Reading a nanobody interface on FixJ

An arginine sits in a loop beside a group of helices on our target, a putative FixJ transcriptional regulatory protein from Parasutterella. The binder facing it is a 114-residue nanobody. Every structure and binding effect here is inferred by computation, not observed.

Target sequence: MLIRIVDDDEDLAESLKFLLEPEGWKVVSYLSAEDYLKSDAPSVEGCLLLDIRMPGLSGLELQEKMKERGWEVPIIFLTGHGDVDVAVQAMKFGAYDFLQKPVKAERLIQAISSVASILKEKRDYGASLEYWYKKFQLLTDRERSVTILASQGLLNQEISERLNISTRTVHTHRLNSYKKLDVHSTSDLAPIAALYRSRKITL

Starting binder: QVQLVETGGGLVQPGGSLRLSCTASGFISKLLIATWYRQAPGKQRELVAVILIKDGATNYTDSVRGRFTISRDNTKNMVYLQMNSLKPEDTAVYYCNVNFSDSWGQGTQVTVSS

Co-folded model of the target and the binder:
């Protein structure tokens, strides 16, 4: 897995390389968003550690440029002390995580490992996730909520309590949802669980 | 690099109102997020208000909620902060920022005193 670092702080980028390379990941760094856009091959599986505030294009502006190009490299933002409250709002733009500087090793490795798990699921389910996303859009709001919770392993009674509806109503929504999704068991909902973990769908 | 110019500050009595303006010029890809910060003497800069351009969602620090309103004019690359019911503790230099730009303006002084 390729770990890309985009940060104008050369010392930080070098420190992150020393931290991450012993974990067995390939690490490359870029000192600007513009250099990243010229040089990366976004089809190479991995993630991007992206400083949110940089000279030139900011990290948020880079993310927007990547969306325009159809680049789907998962992004973990790096944020400074004074920007934490605003960075939380930036998660609404589809970042996978954010880390506050100074970056702690265990938090960084945990965030990257979470992305690695998502990428493994994407390989395992491949192009079928677009198919499942489209089928999921056919569900009603109640059916969507019930189906996401079922995919997470909740029993009907737990779903009933979470959504404040009867267990009979939960059962009806599951039957309708399974019919629309053309599935027969809870284990067949693994693609829905994958969409939820990757934030393509929400409760 | 984007250049930010804040205007509209001044001296006002408690309970008064001011409208701050932020003009963004220079290189801007697309306005995605706009923020107002303030810094009082001897204190760290603090977030005041944020607006997400895509859906118009806003948020405010608790001390200004209900009194201040952030808005924008996309046709002019302008960001505003309407400040009502001003209090002495609102006295600070106010700064805007867009898209997490590394560039900052000079700010505009707001002074609330009798």
């Amino acid at each position: 897995m390729l770990i890309r670092i985009v940060d104008d702080d050369e010392d930080l980028a070098e420190s992150l390389k020393f931290l991450l390379e012993p974990e067995g990941w390939k690490v490359v760094s870029y000192l600007s968003a513009e250099d990243y856009l010229k040089s990366d091959a976004p089809s190479v599986e991995g993630c991007l550690l992206l400083d949110i505030r940089m000279p030139g294009l900011s990290g948020l502006e880079l993310q927007e440029k990547m969306k325009e190009r159809g680049w789907e490299v998962p992004i973990i933002f790096l944020t400074g002390h004074g920007d934490v409250d605003v960075a939380v709002q930036a998660m609404k733009f589809g970042a996978y995580d954010f880390l506050q500087k100074p970056v702690k090793a265990e938090r960084l490795i945990q965030a990257i490992s979470s992305v690695a798990s998502i990428l493994k699921e994407k390989r395992d389910y491949g192009a079928s996730l677009e198919y499942w996303y489209k089928k999921f859009q056919l569900l009603t709001d109640r059916e969507r909520s019930v189906t996401i919770l079922a995919s997470q392993g909740l029993l009907n009674q737990e779903i009933s309590e979470r959504l404040n509806i009867s267990t009979r109503t939960v059962h009806t929504h599951r039957l309708n949802s399974y019919k629309k999704l053309d599935v027969h068991s809870t284990s067949d909902l693994a693609p829905i669980a994958a969409l939820y973990r990757s934030r393509k769908i929400t409760l | 690099q984007v250049q930010l110019v804040e205007t509209g500050g001044g001296l006002v009595q408690p309970g008064g109102s001011l409208r701050l303006s932020c003009t963004a010029s220079g290189f801007i890809s697309k306005l995605l997020i706009a923020t107002w910060y303030r810094q009082a003497p001897g204190k760290q800069r603090e977030l005041v208000a944020v607006i997400l351009i895509k859906d118009g969602a806003t948020n405010y620090t608790d001390s200004v909620r209900g009194r201040f309103t952030i808005s924008r004019d996309n046709t002019k690359n302008m960001v505003y902060l309407q400040m009502n019911s001003l209090k002495p503790e609102d006295t600070a230099v106010y700064y805007c920022n867009v898209n997490f730009s590394d560039s900052w303006g000079q700010g505009t002084q707001v002074t609330v005193s009798s």

Numbering is sequential along each chain, with no antibody scheme applied. The arginine is the target's Arg53. Substituted residues always belong to the binder, and the residues they touch belong to the target. Each mutant is made from, and compared with, the best design so far.

Q: Ser29 in CDR1 grazes Glu61 and Lys65, while Phe100 in CDR3 lies against Ile52, Arg53, Leu60, Asp83, Val86 and Ala90. Do Ser29Tyr and Phe100Met make a better predicted binder?

A: No, it is about the same, and the starting design stays. Tyr29 gains packing and a hydrogen bond to Glu68, but Met100 loses Arg53 and Ala90, and contacts slip elsewhere. Gains and losses may cancel.

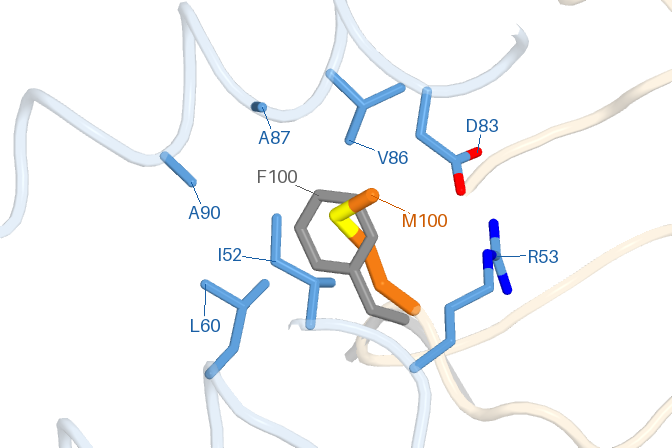
Phe100Met near Ile52, Arg53, Leu60 and Val86, with the old side chain gray, the new one orange and target residues blue. The close-ups each come from a single predicted structure, whose polar contacts are dashed; the discussion ignores those that don't recur across predictions.

Q: Asn59 in CDR2 brushes Gln89, and Asp102 in CDR3 rests on Met54. Is the binder predicted to bind better with Asn59Tyr and Asp102Ser?

A: Yes, better, and both are carried forward. Tyr59 packs against Gln89, while Ser102 hydrogen-bonds to the Met54 backbone. Either the broad ring or the small hydroxyl could be responsible.

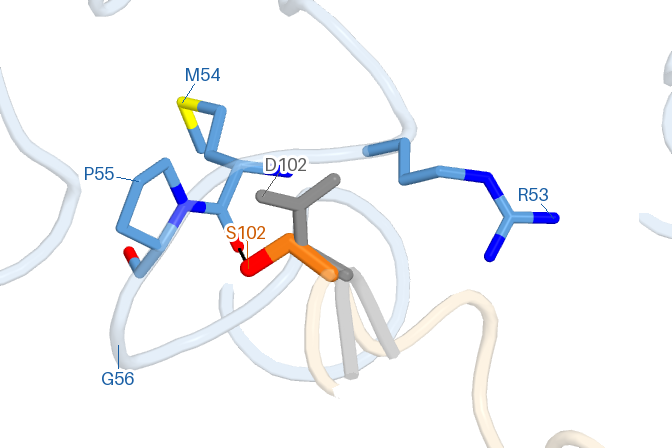
Asp102Ser beside the target's Arg53, Met54, Pro55 and Gly56.

Q: Ser29 just reaches Lys65, and Ser101 in CDR3 makes a backbone hydrogen bond to Arg53. Which way does predicted binding move with Ser29Gln and Ser101Glu?

A: Sharply downward. Gln29 adds no contact. Glu101 keeps the backbone bond but brings its negative charge close to Glu61, so repulsion is a likely contributor.

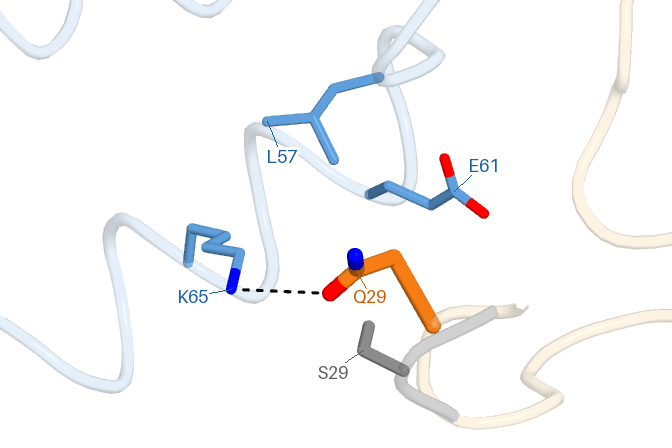
Ser29Gln near the target's Leu57, Glu61 and Lys65.

Q: Asn99 in CDR3 hydrogen-bonds to Glu61 and, through a backbone contact, to Ser58; Ser102 bonds to the Met54 backbone. True or false: Asn99His and Ser102Met strengthen predicted binding.

A: False; it gets far weaker, and the model cannot place the binder reliably. Two small polar residues give way to larger ones, which may disrupt the hydrogen bonding along the target's loop.

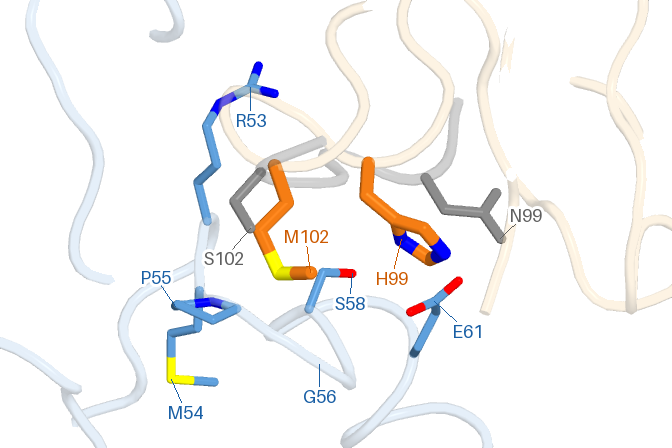
Asn99His and Ser102Met, overlaid on the earlier pose, near Met54, Ser58 and Glu61.

Q: Leu32 in CDR1 leans on Leu60 and Glu64, and Phe100 on Ile52, Arg53, Leu60, Asp83 and Val86. Do Leu32Thr and Phe100Ile make this a better binder in the model?

A: No, a far worse one, with no dependable pose. Both new side chains are shorter and branch next to the backbone, so they may fit poorly around Leu60.

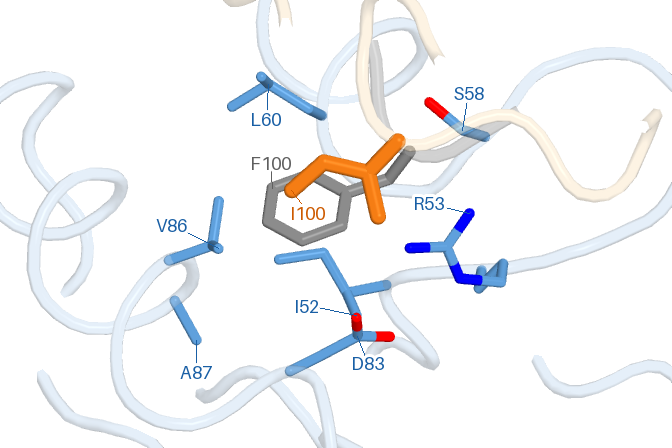
Phe100Ile, overlaid on the earlier pose, near Ile52, Arg53, Leu60 and Val86.

Q: Phe100 still occupies that largely hydrophobic pocket between Ile52, Leu60 and Val86. Is the target expected to be bound better with Phe100Trp alone?

A: No, worse. Tryptophan reaches Ala87 and Ala90 but leaves Asp83. The bigger, rigid ring may be awkward to accommodate despite its added contacts.

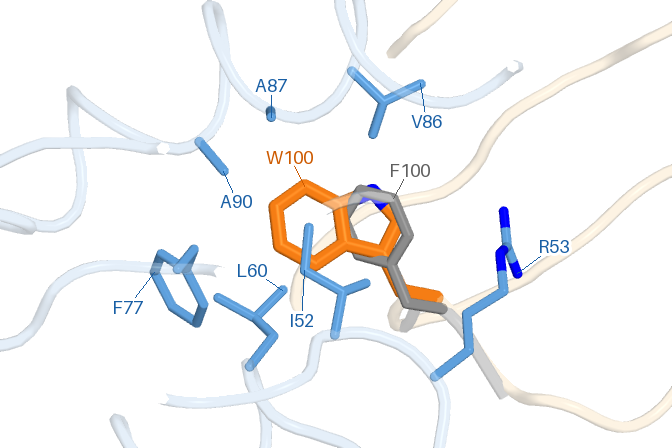
Phe100Trp among the target's Ile52, Leu60, Val86, Ala87 and Ala90.

Q: Take the same Phe100, with the same neighbors. In which direction does Phe100Met alone move computed binding?

A: Upward, and Met100 joins the best design so far. It packs against Ile52, Leu60, Asp83 and Val86 and makes a backbone hydrogen bond to Arg53, while the binder's Lys30 settles against Glu64. A flexible hydrophobic chain probably follows the pocket's shape better than a ring.

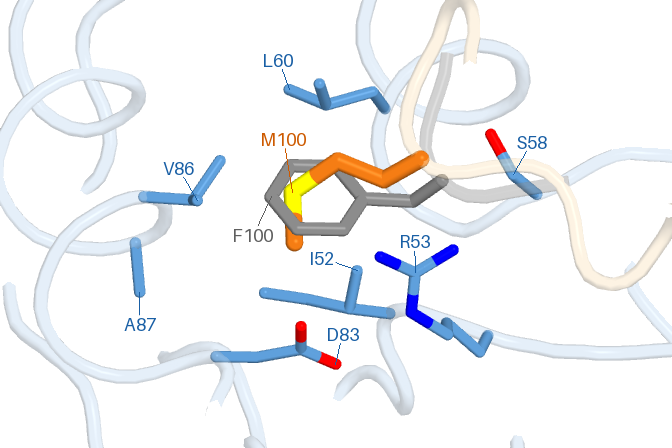
Phe100Met among the target's Ile52, Arg53, Leu60, Asp83 and Val86.

Q: Asn99 holds Ser58 and Glu61, and Ser102 holds the Met54 backbone. True or false: Asn99Ile and Ser102Tyr strengthen modelled binding.

A: False; it weakens greatly, and the pose becomes uncertain. Isoleucine has no side-chain donor for Glu61, and tyrosine is much bulkier than serine. These positions have again changed together, so their effects cannot be separated.

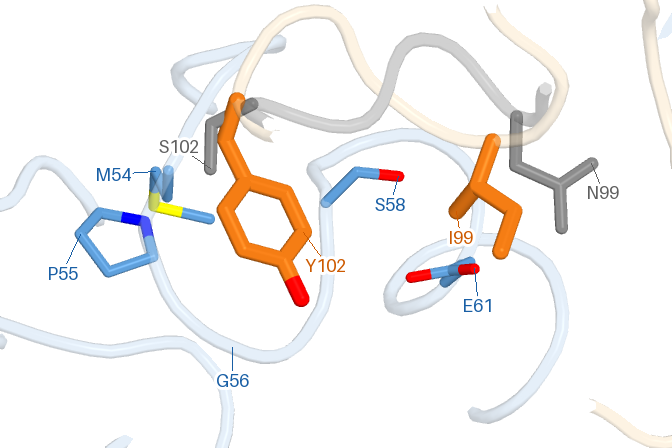
Asn99Ile and Ser102Tyr, overlaid on the earlier pose, near Met54, Ser58 and Glu61.

Q: Asn97 in CDR3 hydrogen-bonds to Arg53, and Met100 fills the pocket beside it. Do Asn97Asp and Met100Phe yield a better predicted binder?

A: No, a much worse one, without a trustworthy pose. Phenylalanine was accommodated earlier, which casts suspicion on Asp97. An acid looks attractive beside arginine, but it may be costly to bury, particularly with the target's Asp83 in the area.

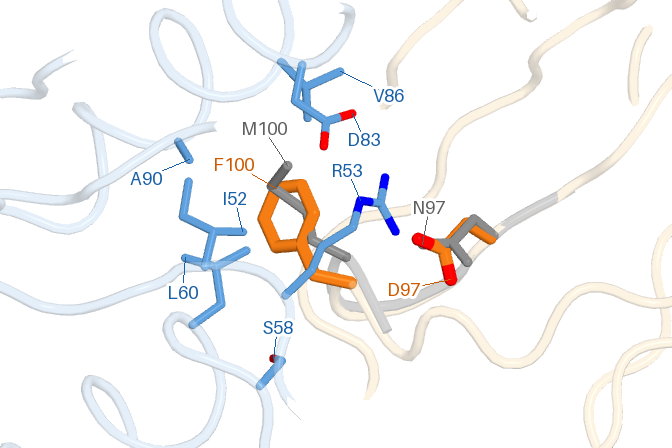
Asn97Asp and Met100Phe, overlaid on the earlier pose, near Arg53, Leu60 and Asp83.

Q: Ser29 now has no steady partner, and Ala57 in CDR2 skims Lys92. Does the model favor binding with Ser29Tyr and Ala57Ser?

A: Yes, binding is predicted to improve, and both are kept. Tyr29 lies across Glu61, Glu64 and Lys65 and hydrogen-bonds to Glu68, which also gains a salt bridge from the binder's Lys30. Ser57 still only skims Lys92, so tyrosine is the likelier cause, though it is not isolated. The contacts do not fully explain why tyrosine with Met100 brought no gain in the first mutant.

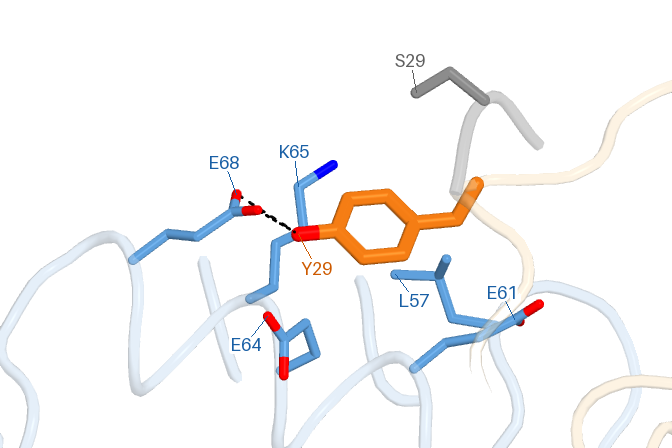
Ser29Tyr near Glu61, Glu64, Lys65 and Glu68, with the old binder overlaid on the new pose.

Q: Tyr29 covers that stretch of helix, touching three glutamates and Lys65. Which way does Tyr29Lys shift predicted binding?

A: Downward. Lys29 ends up near the like-charged Lys65, the ring's contacts vanish, and the binder's Lys30 loses its bridge to Glu68. A mostly acidic surface need not welcome a positive charge everywhere.

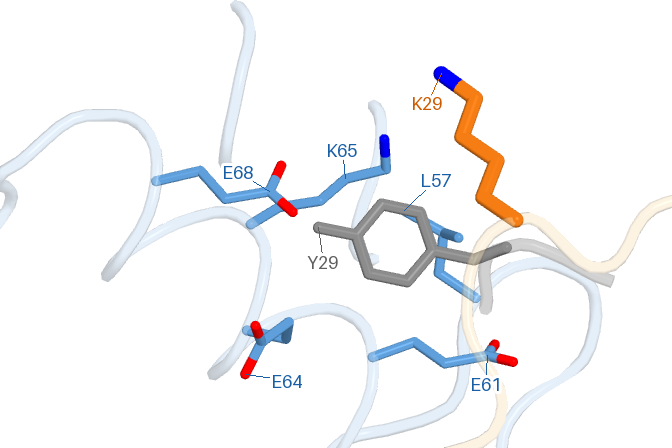
Tyr29Lys near the target's Glu61, Glu64, Lys65 and Glu68.

Q: Ile33 in CDR1 lightly touches Leu60, Val86 and Phe93, and Leu52 in CDR2 sits against Lys92 and Phe93. True or false: Ile33Met and Leu52Trp strengthen computed binding.

A: False; it falls steeply, and no convincing pose emerges. A longer chain and a much larger ring may crowd the surface around Phe93.

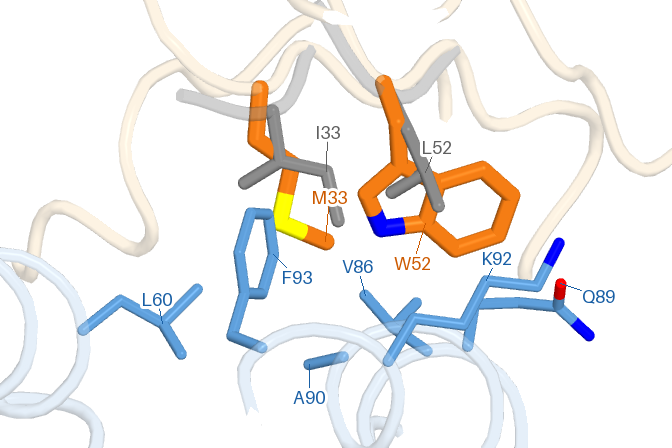
Ile33Met and Leu52Trp, overlaid on the earlier pose, near Leu60, Val86, Lys92 and Phe93.

Q: Thr35 in CDR1 rests on Val86, and Tyr59 on Gln89. Are Thr35Asn and Tyr59Gly expected to make a better binder?

A: No, a worse one. Asn35 hardly reaches Val86, Gly59 has no steady contact, and the binder's framework Tyr37 loses its hydrogen bond to Asp83. Thinner packing along this helix is the probable cost.

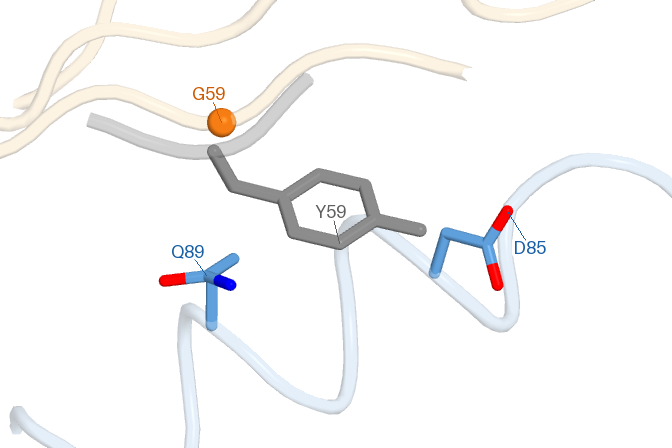
Tyr59Gly near the target's Asp85 and Gln89.

Q: Leu52 meets Lys92 and Phe93, and Tyr59 meets Gln89. Does the modelled binder hold the target better with Leu52Phe and Tyr59Arg?

A: No, worse. Phe52 trades Lys92 for Gln89, which Arg59 only grazes. The binder's Thr35 and Leu47 lose contact with Val86 and Asp85, respectively, and its Lys54 approaches the target's Lys67. Together these suggest a less favorable seating.

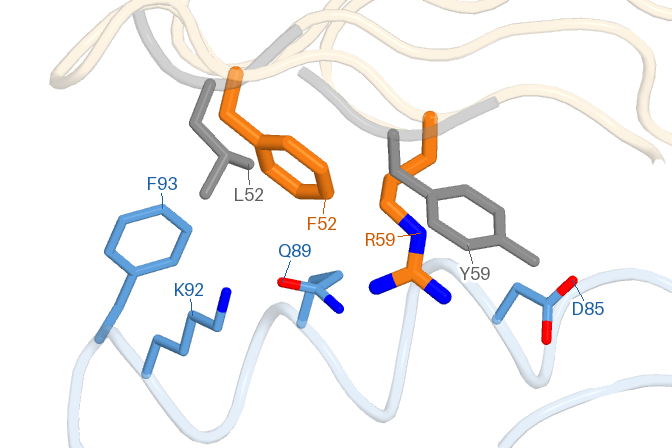
Leu52Phe and Tyr59Arg near Asp85, Gln89, Lys92 and Phe93.

Q: Tyr29 packs along its helix and bonds to Glu68, while Ser57 brushes Lys92. What is the predicted direction of change with Tyr29Phe and Ser57Ile?

A: Downward. Phe29 keeps the packing but lacks the hydroxyl for Glu68, and Ile57 finds no steady partner. The missing hydrogen bond is a plausible reason, although position 57 may contribute.

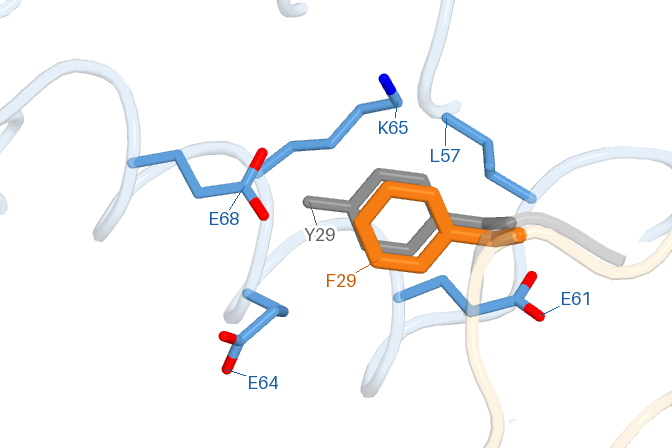
Tyr29Phe near the target's Glu61, Glu64, Lys65 and Glu68.

Q: Ser101 makes a backbone bond to Arg53, and Ser102 touches Arg53 and Met54, bonding to the latter's backbone. True or false: Ser101Leu and Ser102Asp strengthen predicted binding.

A: False; it gets weaker. Leu101 keeps the backbone bond and adds contact with Glu61, but Asp102 retains only Arg53. Aspartate cannot donate a hydrogen bond as serine does, which may explain losing Met54.

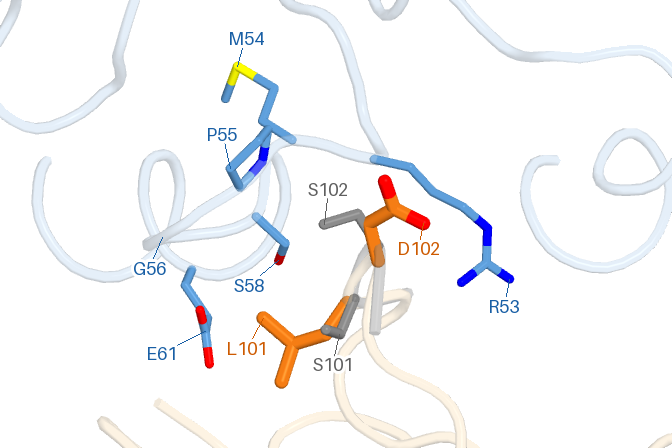
Ser101Leu and Ser102Asp near Arg53, Met54, Ser58 and Glu61.

Q: Leu32 contacts Leu60, Glu61, Glu64 and Phe93, and Met100 contacts Ile52, Arg53, Leu60, Asp83 and Val86. Do Leu32Ile and Met100Asp make a better binder by prediction?

A: No, a far worse one, whose placement is unresolved. Burying a carboxylate among hydrophobic residues and beside Asp83 is probably expensive, and isoleucine's different branching may add to the cost.

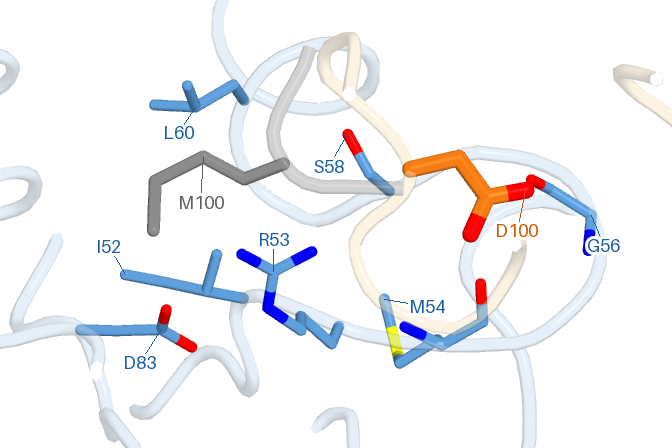
Met100Asp, overlaid on the earlier pose, near Ile52, Arg53, Leu60 and Asp83.

The best design overall carries Ser29Tyr, Ala57Ser, Asn59Tyr, Phe100Met and Asp102Ser. It is predicted to bind far better than the start, with a confidently modelled interface.

Final binder: QVQLVETGGGLVQPGGSLRLSCTASGFIYKLLIATWYRQAPGKQRELVAVILIKDGSTYYTDSVRGRFTISRDNTKNMVYLQMNSLKPEDTAVYYCNVNMSSSWGQGTQVTVSS

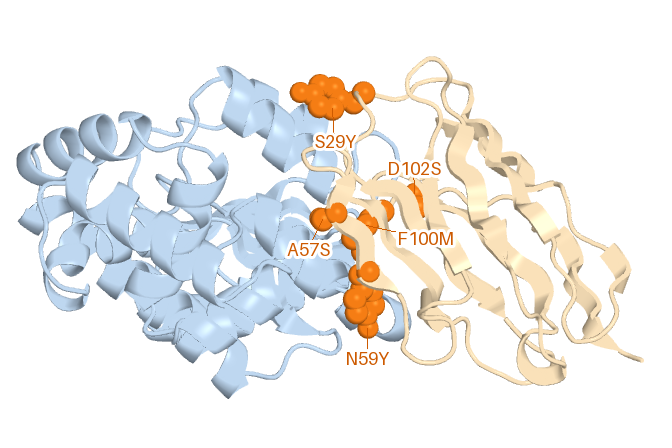
The final complex, with the target pale blue, the binder pale orange and the changed side chains as orange spheres.

So what does this target want? At the center, the predictions favor flexible, hydrophobic methionine at binder position 100, against Ile52, Leu60 and Val86. Around it they favor small, neutral polar residues, Asn97, Asn99, Ser101 and Ser102, hydrogen-bonding to Arg53, Met54, Ser58 and Glu61. On the helices, the favored design sets Tyr29 and Lys30 against Glu64 and Glu68, leucines 32 and 52 against Phe93, Thr35 against Val86, and Tyr59 against Gln89.

The predictions disfavor tryptophan at 100 and lysine at 29. On less direct evidence from paired substitutions, they also argue against acids at 97 and 100 to 102, extra bulk at 52, 99 and 102, and branching next to the backbone at 32.